A minibinder against a Streptomyces toxin

The target was the toxin component of a Streptomyces toxin-antitoxin system.

Target sequence: MKELSAKLLTHLAIAAPRDEEIFTALGEILTDLRSRPVVLKRTAFPPGTASGLWLDLEDMDIIAVRDDAANGEHEHVILGHEVWHMFEGHCGVHTPAGRAAARSQPPHAAAVHDVVQQIVATRDNRVPNLSAPQLSYAARTGFDNKEESEAELFGLRLGTELRTFRTSRRRADLGRVAGRIEDSLGRGPWG

Starting binder sequence: NDDDDDTNFGQAKRLAKKIQQYYYENGRYPNEIEIEIRGVDDDDGEVFIGVYFDNEFNIFTYTEDDDDESEEERRLFRLLLRLLRRLRR

Modelled complex:
């Protein structure tokens, strides 16, 4: 996990993108690291559904991120979440009839449908002309709890490190603390 | 306004203030639709907390080795954790 984020930050330091160009630059860096095309897209996600989606195609990857993230840091956290699944090869369930994922989580299924429709409707020369069923089949969902926890940690770590990267280019160092969460919330007394 | 925006303490103070204001206006804390909290820790004792509330997203980090925390910072983080505990299942 730290090795991947360090690689990304090292390549970003070399590329030296503007803050608003970090998203695009990461697509180029991920393409190099994957040795196959990685296309990052901002797309509309239905409200109250997923925030990001990885499509594992035969010869490339597509990562869709909600186009209405609260801010750039939020966008990077969402991207990092999907990047982790992609690099770890988290497959969960390949078929629509996986174990717990066979009961489609309605928010996830709605997100897959809408994102796929937008990809089909948009003529992007980076993306091959695939049908909606082909793109839907490539969508990776239904990751287990461990896989989701790892992806969540990586996304939050990347978001923090990218914030430090942006801030360090303007000034010296920043960075400070938050509190404990899961252990305190799971066994804590009343507040 | 300028220094508070860039620090964990300043951001935590701002979030706590927004949650307290919500409580003041509504007679209850935000529910899981109105505030989203995601938190994990790694094997190195580093804790990450992502919070989405009021169309803002903030990441708070904490390590057990950080000696920079003042008593006020620790008190604020404990208050924030108590508020977040009321929101988690």
């Amino acid at each position: 996990m730290k090795e991947l984020s360090a690689k990304l930050l090292t390549h970003l330091a070399i590329a030296a993108p503007r803050d608003e160009e970090i998203f695009t630059a990461l697509g180029e860096i991920l393409t190099d690291l994957r040795s196959r095309p990685v296309v990052l897209k901002r797309t509309a996600f239905p409200p109250g559904t997923a925030s990001g989606l990885w499509l594992d195609l035969e010869d490339m990857d597509i990562i869709a991120v909600r186009d209405d993230a609260a801010n750039g840091e939020h966008e990077h956290v969402i991207l990092g979440h999907e990047v982790w699944h992609m690099f770890e090869g988290h497959c969960g369930v390949h078929t629509p009839a996986g174990r717990a994922a066979a009961r489609s989580q309605p928010p996830h299924a709605a997100a897959v449908h809408d994102v796929v429709q937008q990809i089909v409707a948009t003529r992007d020369n980076r993306v091959p002309n695939l049908s909606a069923p082909q793109l839907s089949y490539a969508a990776r969902t239904g990751f287990d709890n461990k896989e989701e926890s790892e992806a969540e940690l990586f996304g939050l770590r990347l978001g923090t490190e990218l914030r430090t990267f942006r801030t360090s280019r303007r000034r010296a160092d920043l960075g400070r603390v938050a509190g404990r969460i899961e252990d305190s919330l799971g066994r804590g007394p009343w507040g | 306004n300028d220094d508070d925006d860039d620090t964990n303490f300043g951001q935590a103070k701002r979030l706590a203030k927004k949650i307290q204001q919500y409580y003041y206006e509504n007679g209850r804390y935000p529910n899981e639709i109105e505030i989203e909290i995601r938190g994990v820790d790694d094997d190195d004792g580093e804790v990450f907390i992502g919070v989405y509330f009021d169309n803002e997203f903030n990441i708070f980090t904490y390590t057990e080795d950080d000696d920079d925390e003042s008593e006020e910072e620790r008190r604020l983080f404990r208050l924030l954790l108590r508020l977040l505990r009321r929101l988690r299942r």

All structures and outcomes described here were predicted by computation, and none was measured.

The first trial made the replacements F48→E, E56→K and Y62→L in the binder's second and third strands. The starting design could not be placed reliably on the target, so the old residues had no assignable contacts. Predicted affinity fell, and the start remained the running best. The variant's placement was also uncertain, leaving the loss unexplained.

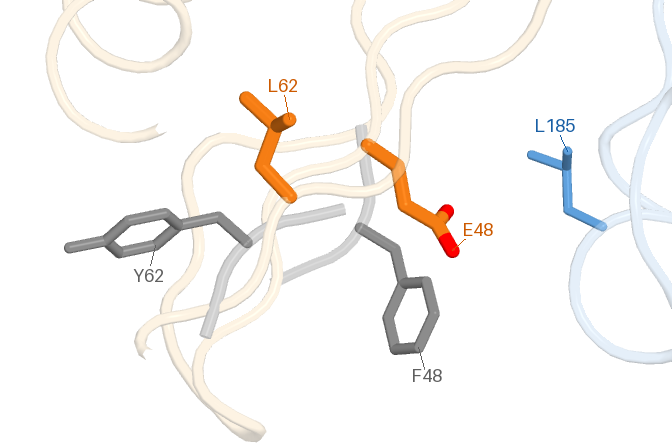
F48→E and Y62→L are shown on superimposed binders near target L185, with old side chains gray, new ones orange and target residues blue. Only one of the repeated predictions is pictured each time, with dashes for its possible hydrogen bonds; the discussion ignores those that don't recur across predictions.

The second trial made D44→Y, exchanging a charged loop residue with no known partner for an aromatic one. The predicted effect was neutral, and the replacement was dropped. No dependable binding mode emerged.

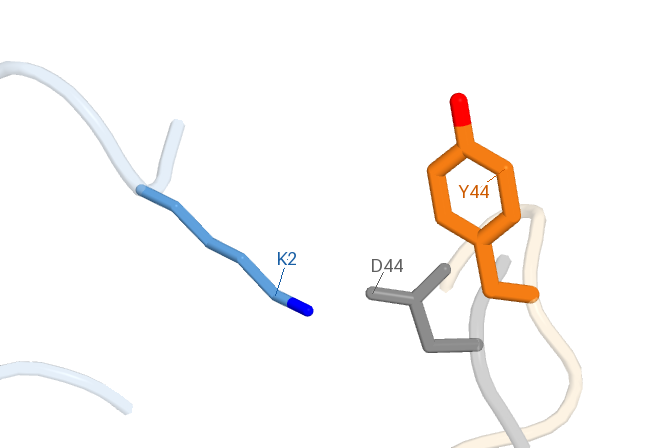
D44→Y is shown with target K2.

In the third trial, L84→S put a small polar group in the binder's second helix, where the leucine had no established target contact. Predicted affinity hardly moved. The complex remained ill defined, and leucine was retained.

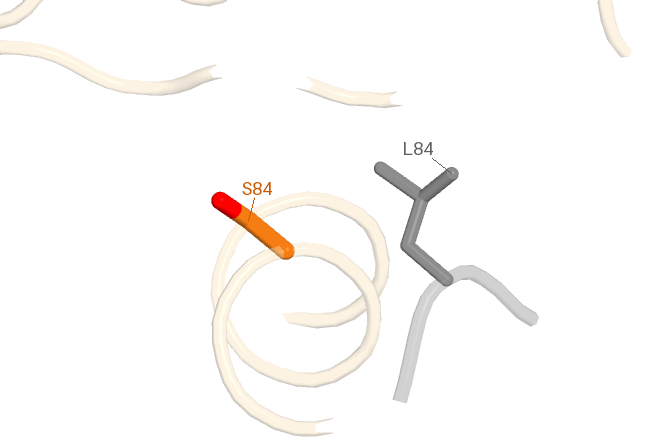
L84→S is shown on superimposed binders, with no target residue close enough to draw.

The fourth trial, V47→L, lengthened a hydrophobic side chain of the second strand whose partners were likewise unknown. There was no predicted gain or loss, and the starting design stood. The larger residue did not settle the binder's position.

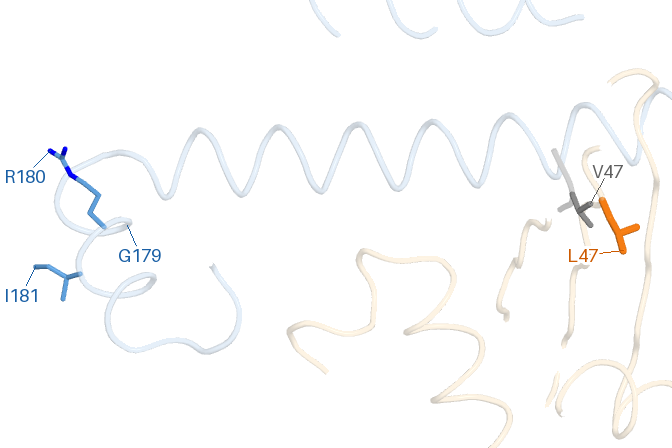
V47→L is shown with target G179, R180 and I181.

The fifth trial made F60→R in the third strand, again with no old contacts to go on. The result was a predicted loss, and phenylalanine stayed. Exchanging a ring for a charge may have disturbed the binder's own packing, but no reliable complex was available to show a cause.

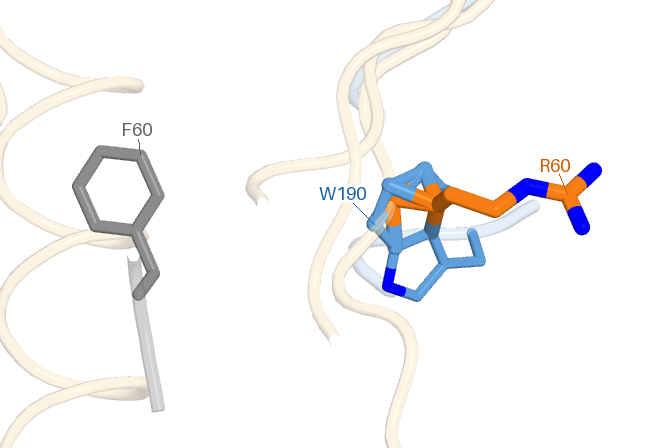
F60→R is shown on superimposed binders with target W190.

The sixth trial combined F48→Y and I59→Y in the strands with F77→L in the second helix, all at positions without defined partners. The predicted effect was negative, and the set was discarded. The binder's location was still unclear, and no single replacement could be blamed.

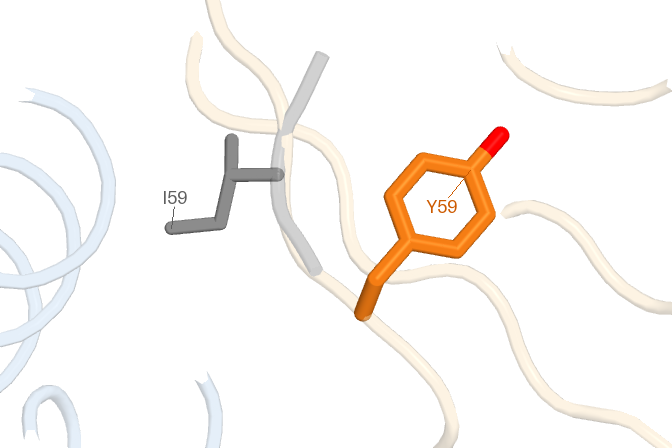
I59→Y is shown on superimposed binders, with no target residue within drawing range.

The seventh trial joined R38→E in the first strand to V40→S and N55→G in loops. None of the old residues had a trustworthy contact. Predicted affinity rose, and the variant became the running best, now with a well-defined place on the target. Binder E38 hydrogen-bonded to target S149 and lay against E152, L153 and L156 on the same target helix. Binder S40 grazed target L153 and R157, while binder G55 just reached target A70. Glutamate may have suited this helix by accepting a hydrogen bond while resting its methylene groups on the leucines, although the replacements were not tested separately.

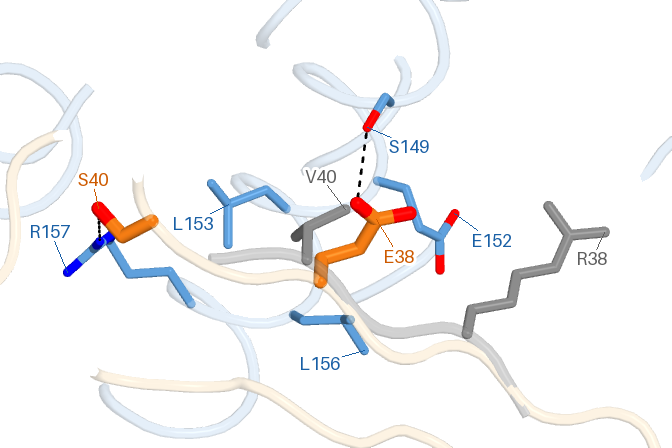
R38→E and V40→S are shown on superimposed binders with target S149, E152, L153, L156 and R157.

The eighth trial made D5→P in a loop near the binder's N terminus, where the aspartate had lightly touched target R163. A predicted gain followed, and proline was carried forward. Its contact with R163 was equally faint, and binder F57 lost a backbone hydrogen bond to target N71, so the contacts did not explain the gain. Proline restricts backbone rotation and may have steadied the loop.

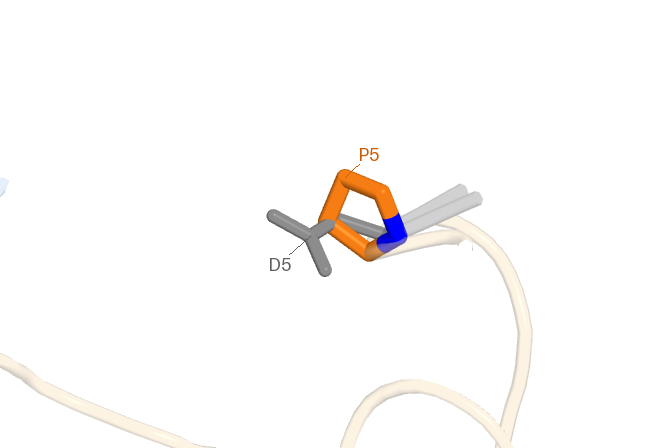
D5→P is shown, with no target residue near enough to include.

The ninth trial made I59→A in the third strand. The isoleucine had nestled against target E73, L156, G159 and T160, with its backbone hydrogen-bonded to target R163. Predicted affinity fell sharply, and the running best was unchanged. The variant could no longer be placed with confidence. Target G159, lacking a side chain, probably left a hollow in the helix surface that isoleucine could fill and alanine could not.

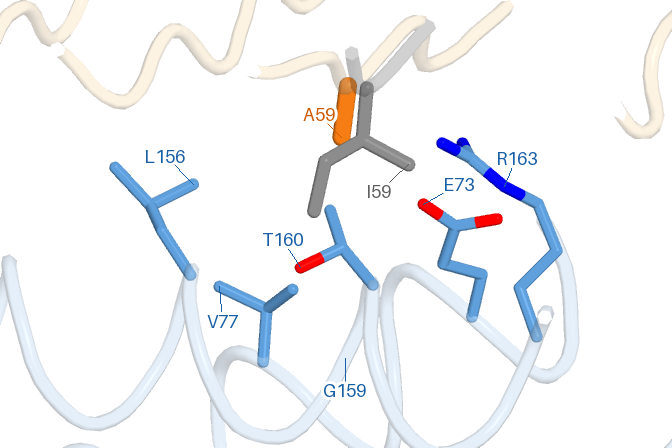
I59→A is shown with target E73, V77, L156, G159, T160 and R163.

In the tenth trial, I49→V shortened a second-strand residue that had only brushed target L156. Predicted affinity stayed about level, and isoleucine was kept. Valine made the same marginal contact, suggesting that the extra carbon contributed little to the interface.

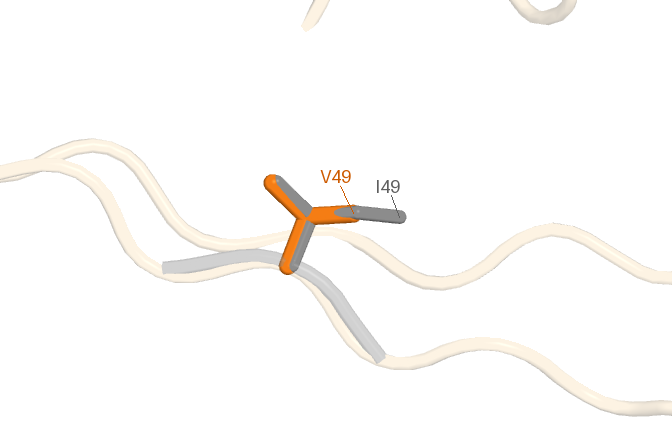
I49→V is shown, with no target residue close enough to draw.

The eleventh trial made G39→P in the first strand, where glycine had been in slight contact with target L153. The predicted effect was positive, giving a new running best. Proline itself only skimmed L153, but nearby binder D41 now leaned on that leucine and formed a salt bridge with target R157. A stiffer backbone plausibly held the following loop where its aspartate could meet the arginine.

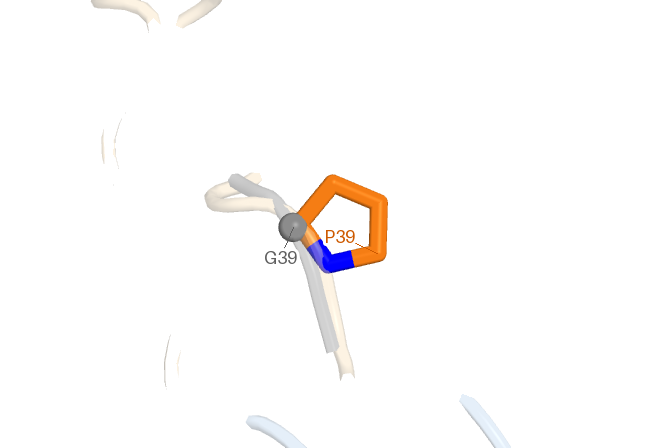
G39→P is shown, with no target residue within drawing range.

The twelfth trial made F57→W in the third strand, where the phenyl ring had rested against target H74 and V77. The predicted loss was large, and the replacement was rejected. The binder no longer had a reliable position on the target. Although also aromatic, tryptophan was probably too bulky for the space that phenylalanine had occupied.

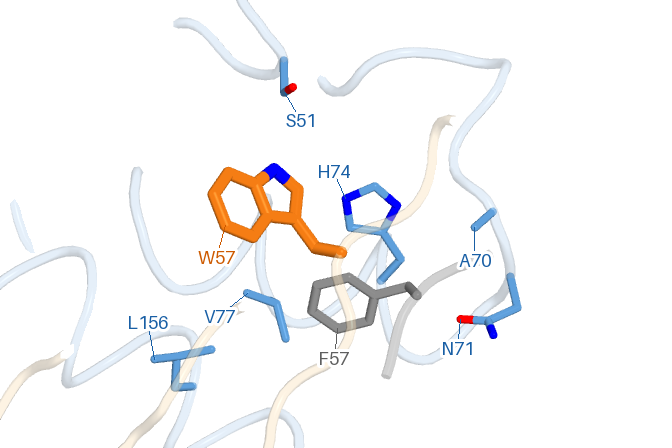
F57→W is shown on superimposed binders with target S51, A70, N71, H74, V77 and L156.

The thirteenth trial made F48→I in the second strand. The ring had covered target L153, L156 and R157. Predicted affinity fell steeply, so phenylalanine remained. Isoleucine still met L156 and R157 but no longer packed against L153. Binder E38 also lost its packing with target S149, as did binder I59 with target G159. A broad hydrophobic ring seemed necessary to seat the sheet along the helix. The earlier predicted losses with glutamate and tyrosine here were compatible with a preference for phenylalanine, though both came with other replacements and uncertain structures.

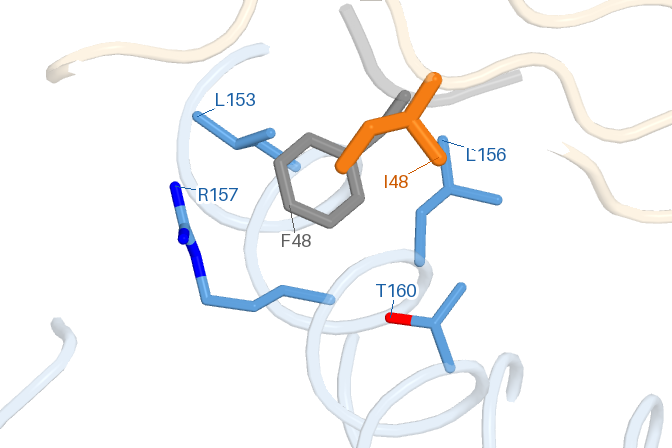
F48→I is shown with target L153, L156, R157 and T160.

The fourteenth trial made E36→S in the first strand, where the glutamate had pressed against target E152, bringing negative charges together. This yielded a predicted gain, and the variant became the running best. Serine stayed in contact with E152 and formed a hydrogen bond to it. The likely benefit was the exchange of a repelling carboxylate for a neutral hydrogen-bond donor.

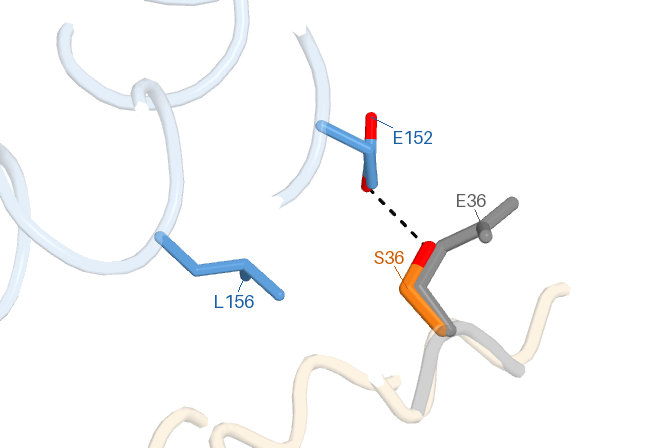
E36→S is shown with target E152 and L156.

The fifteenth trial combined N8→D and E25→D in the binder's first helix with I49→V. Binder N8 had hydrogen-bonded to target R163, binder E25 had no persistent target contact, and binder I49 had grazed target L156. Predicted affinity was essentially unchanged, and none of the replacements was adopted. Binder D8 formed a salt bridge with target R163, while the other positions behaved as before. The cost of stripping water from the new charge may have offset its attraction, but N8→D was not tried alone.

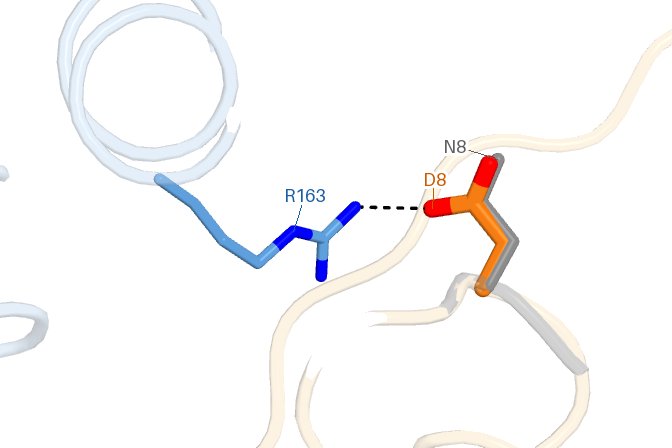
N8→D is shown with target R163.

The best design overall came from the fourteenth trial. It carried D5→P, E36→S, R38→E, G39→P, V40→S and N55→G, and showed a large predicted gain over the start, with a confidently modelled interface.

Final binder sequence: NDDDPDTNFGQAKRLAKKIQQYYYENGRYPNEIEISIEPSDDDDGEVFIGVYFDGEFNIFTYTEDDDDESEEERRLFRLLLRLLRRLRR

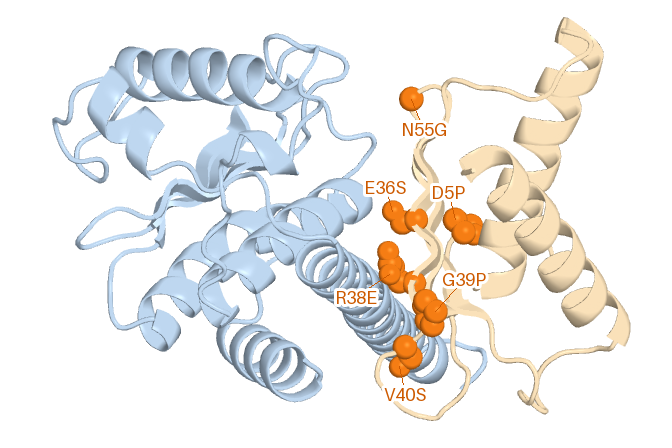
The whole final complex is shown with the target pale blue, the binder pale orange and the side chains that differ from the start as orange spheres.

Against this target, the predictions favored a sheet presenting closely fitted hydrophobic side chains to the target's helices. Binder F48 supplied a flat ring over target L153, L156 and R157, binder I59 supplied branched bulk beside target G159 and T160, and binder F57 set a compact ring against target H74 and V77. Binder Y52 also lay against target A70 and H74, but was never varied.

Around that core, the predictions favored complementary polar groups and a restrained backbone: a small hydrogen-bond donor at binder position 36 facing target E152, prolines at binder positions 5 and 39, and binder E38, S40 and G55 as a set. The acidic binder loop residues D6, D41 and D42 paired with target R170, R157 and K2, respectively, although their separate contributions were untested. The predictions argued against a negative charge at binder position 36 and, most strongly, against reshaping the core with alanine at 59, tryptophan at 57 or isoleucine at 48.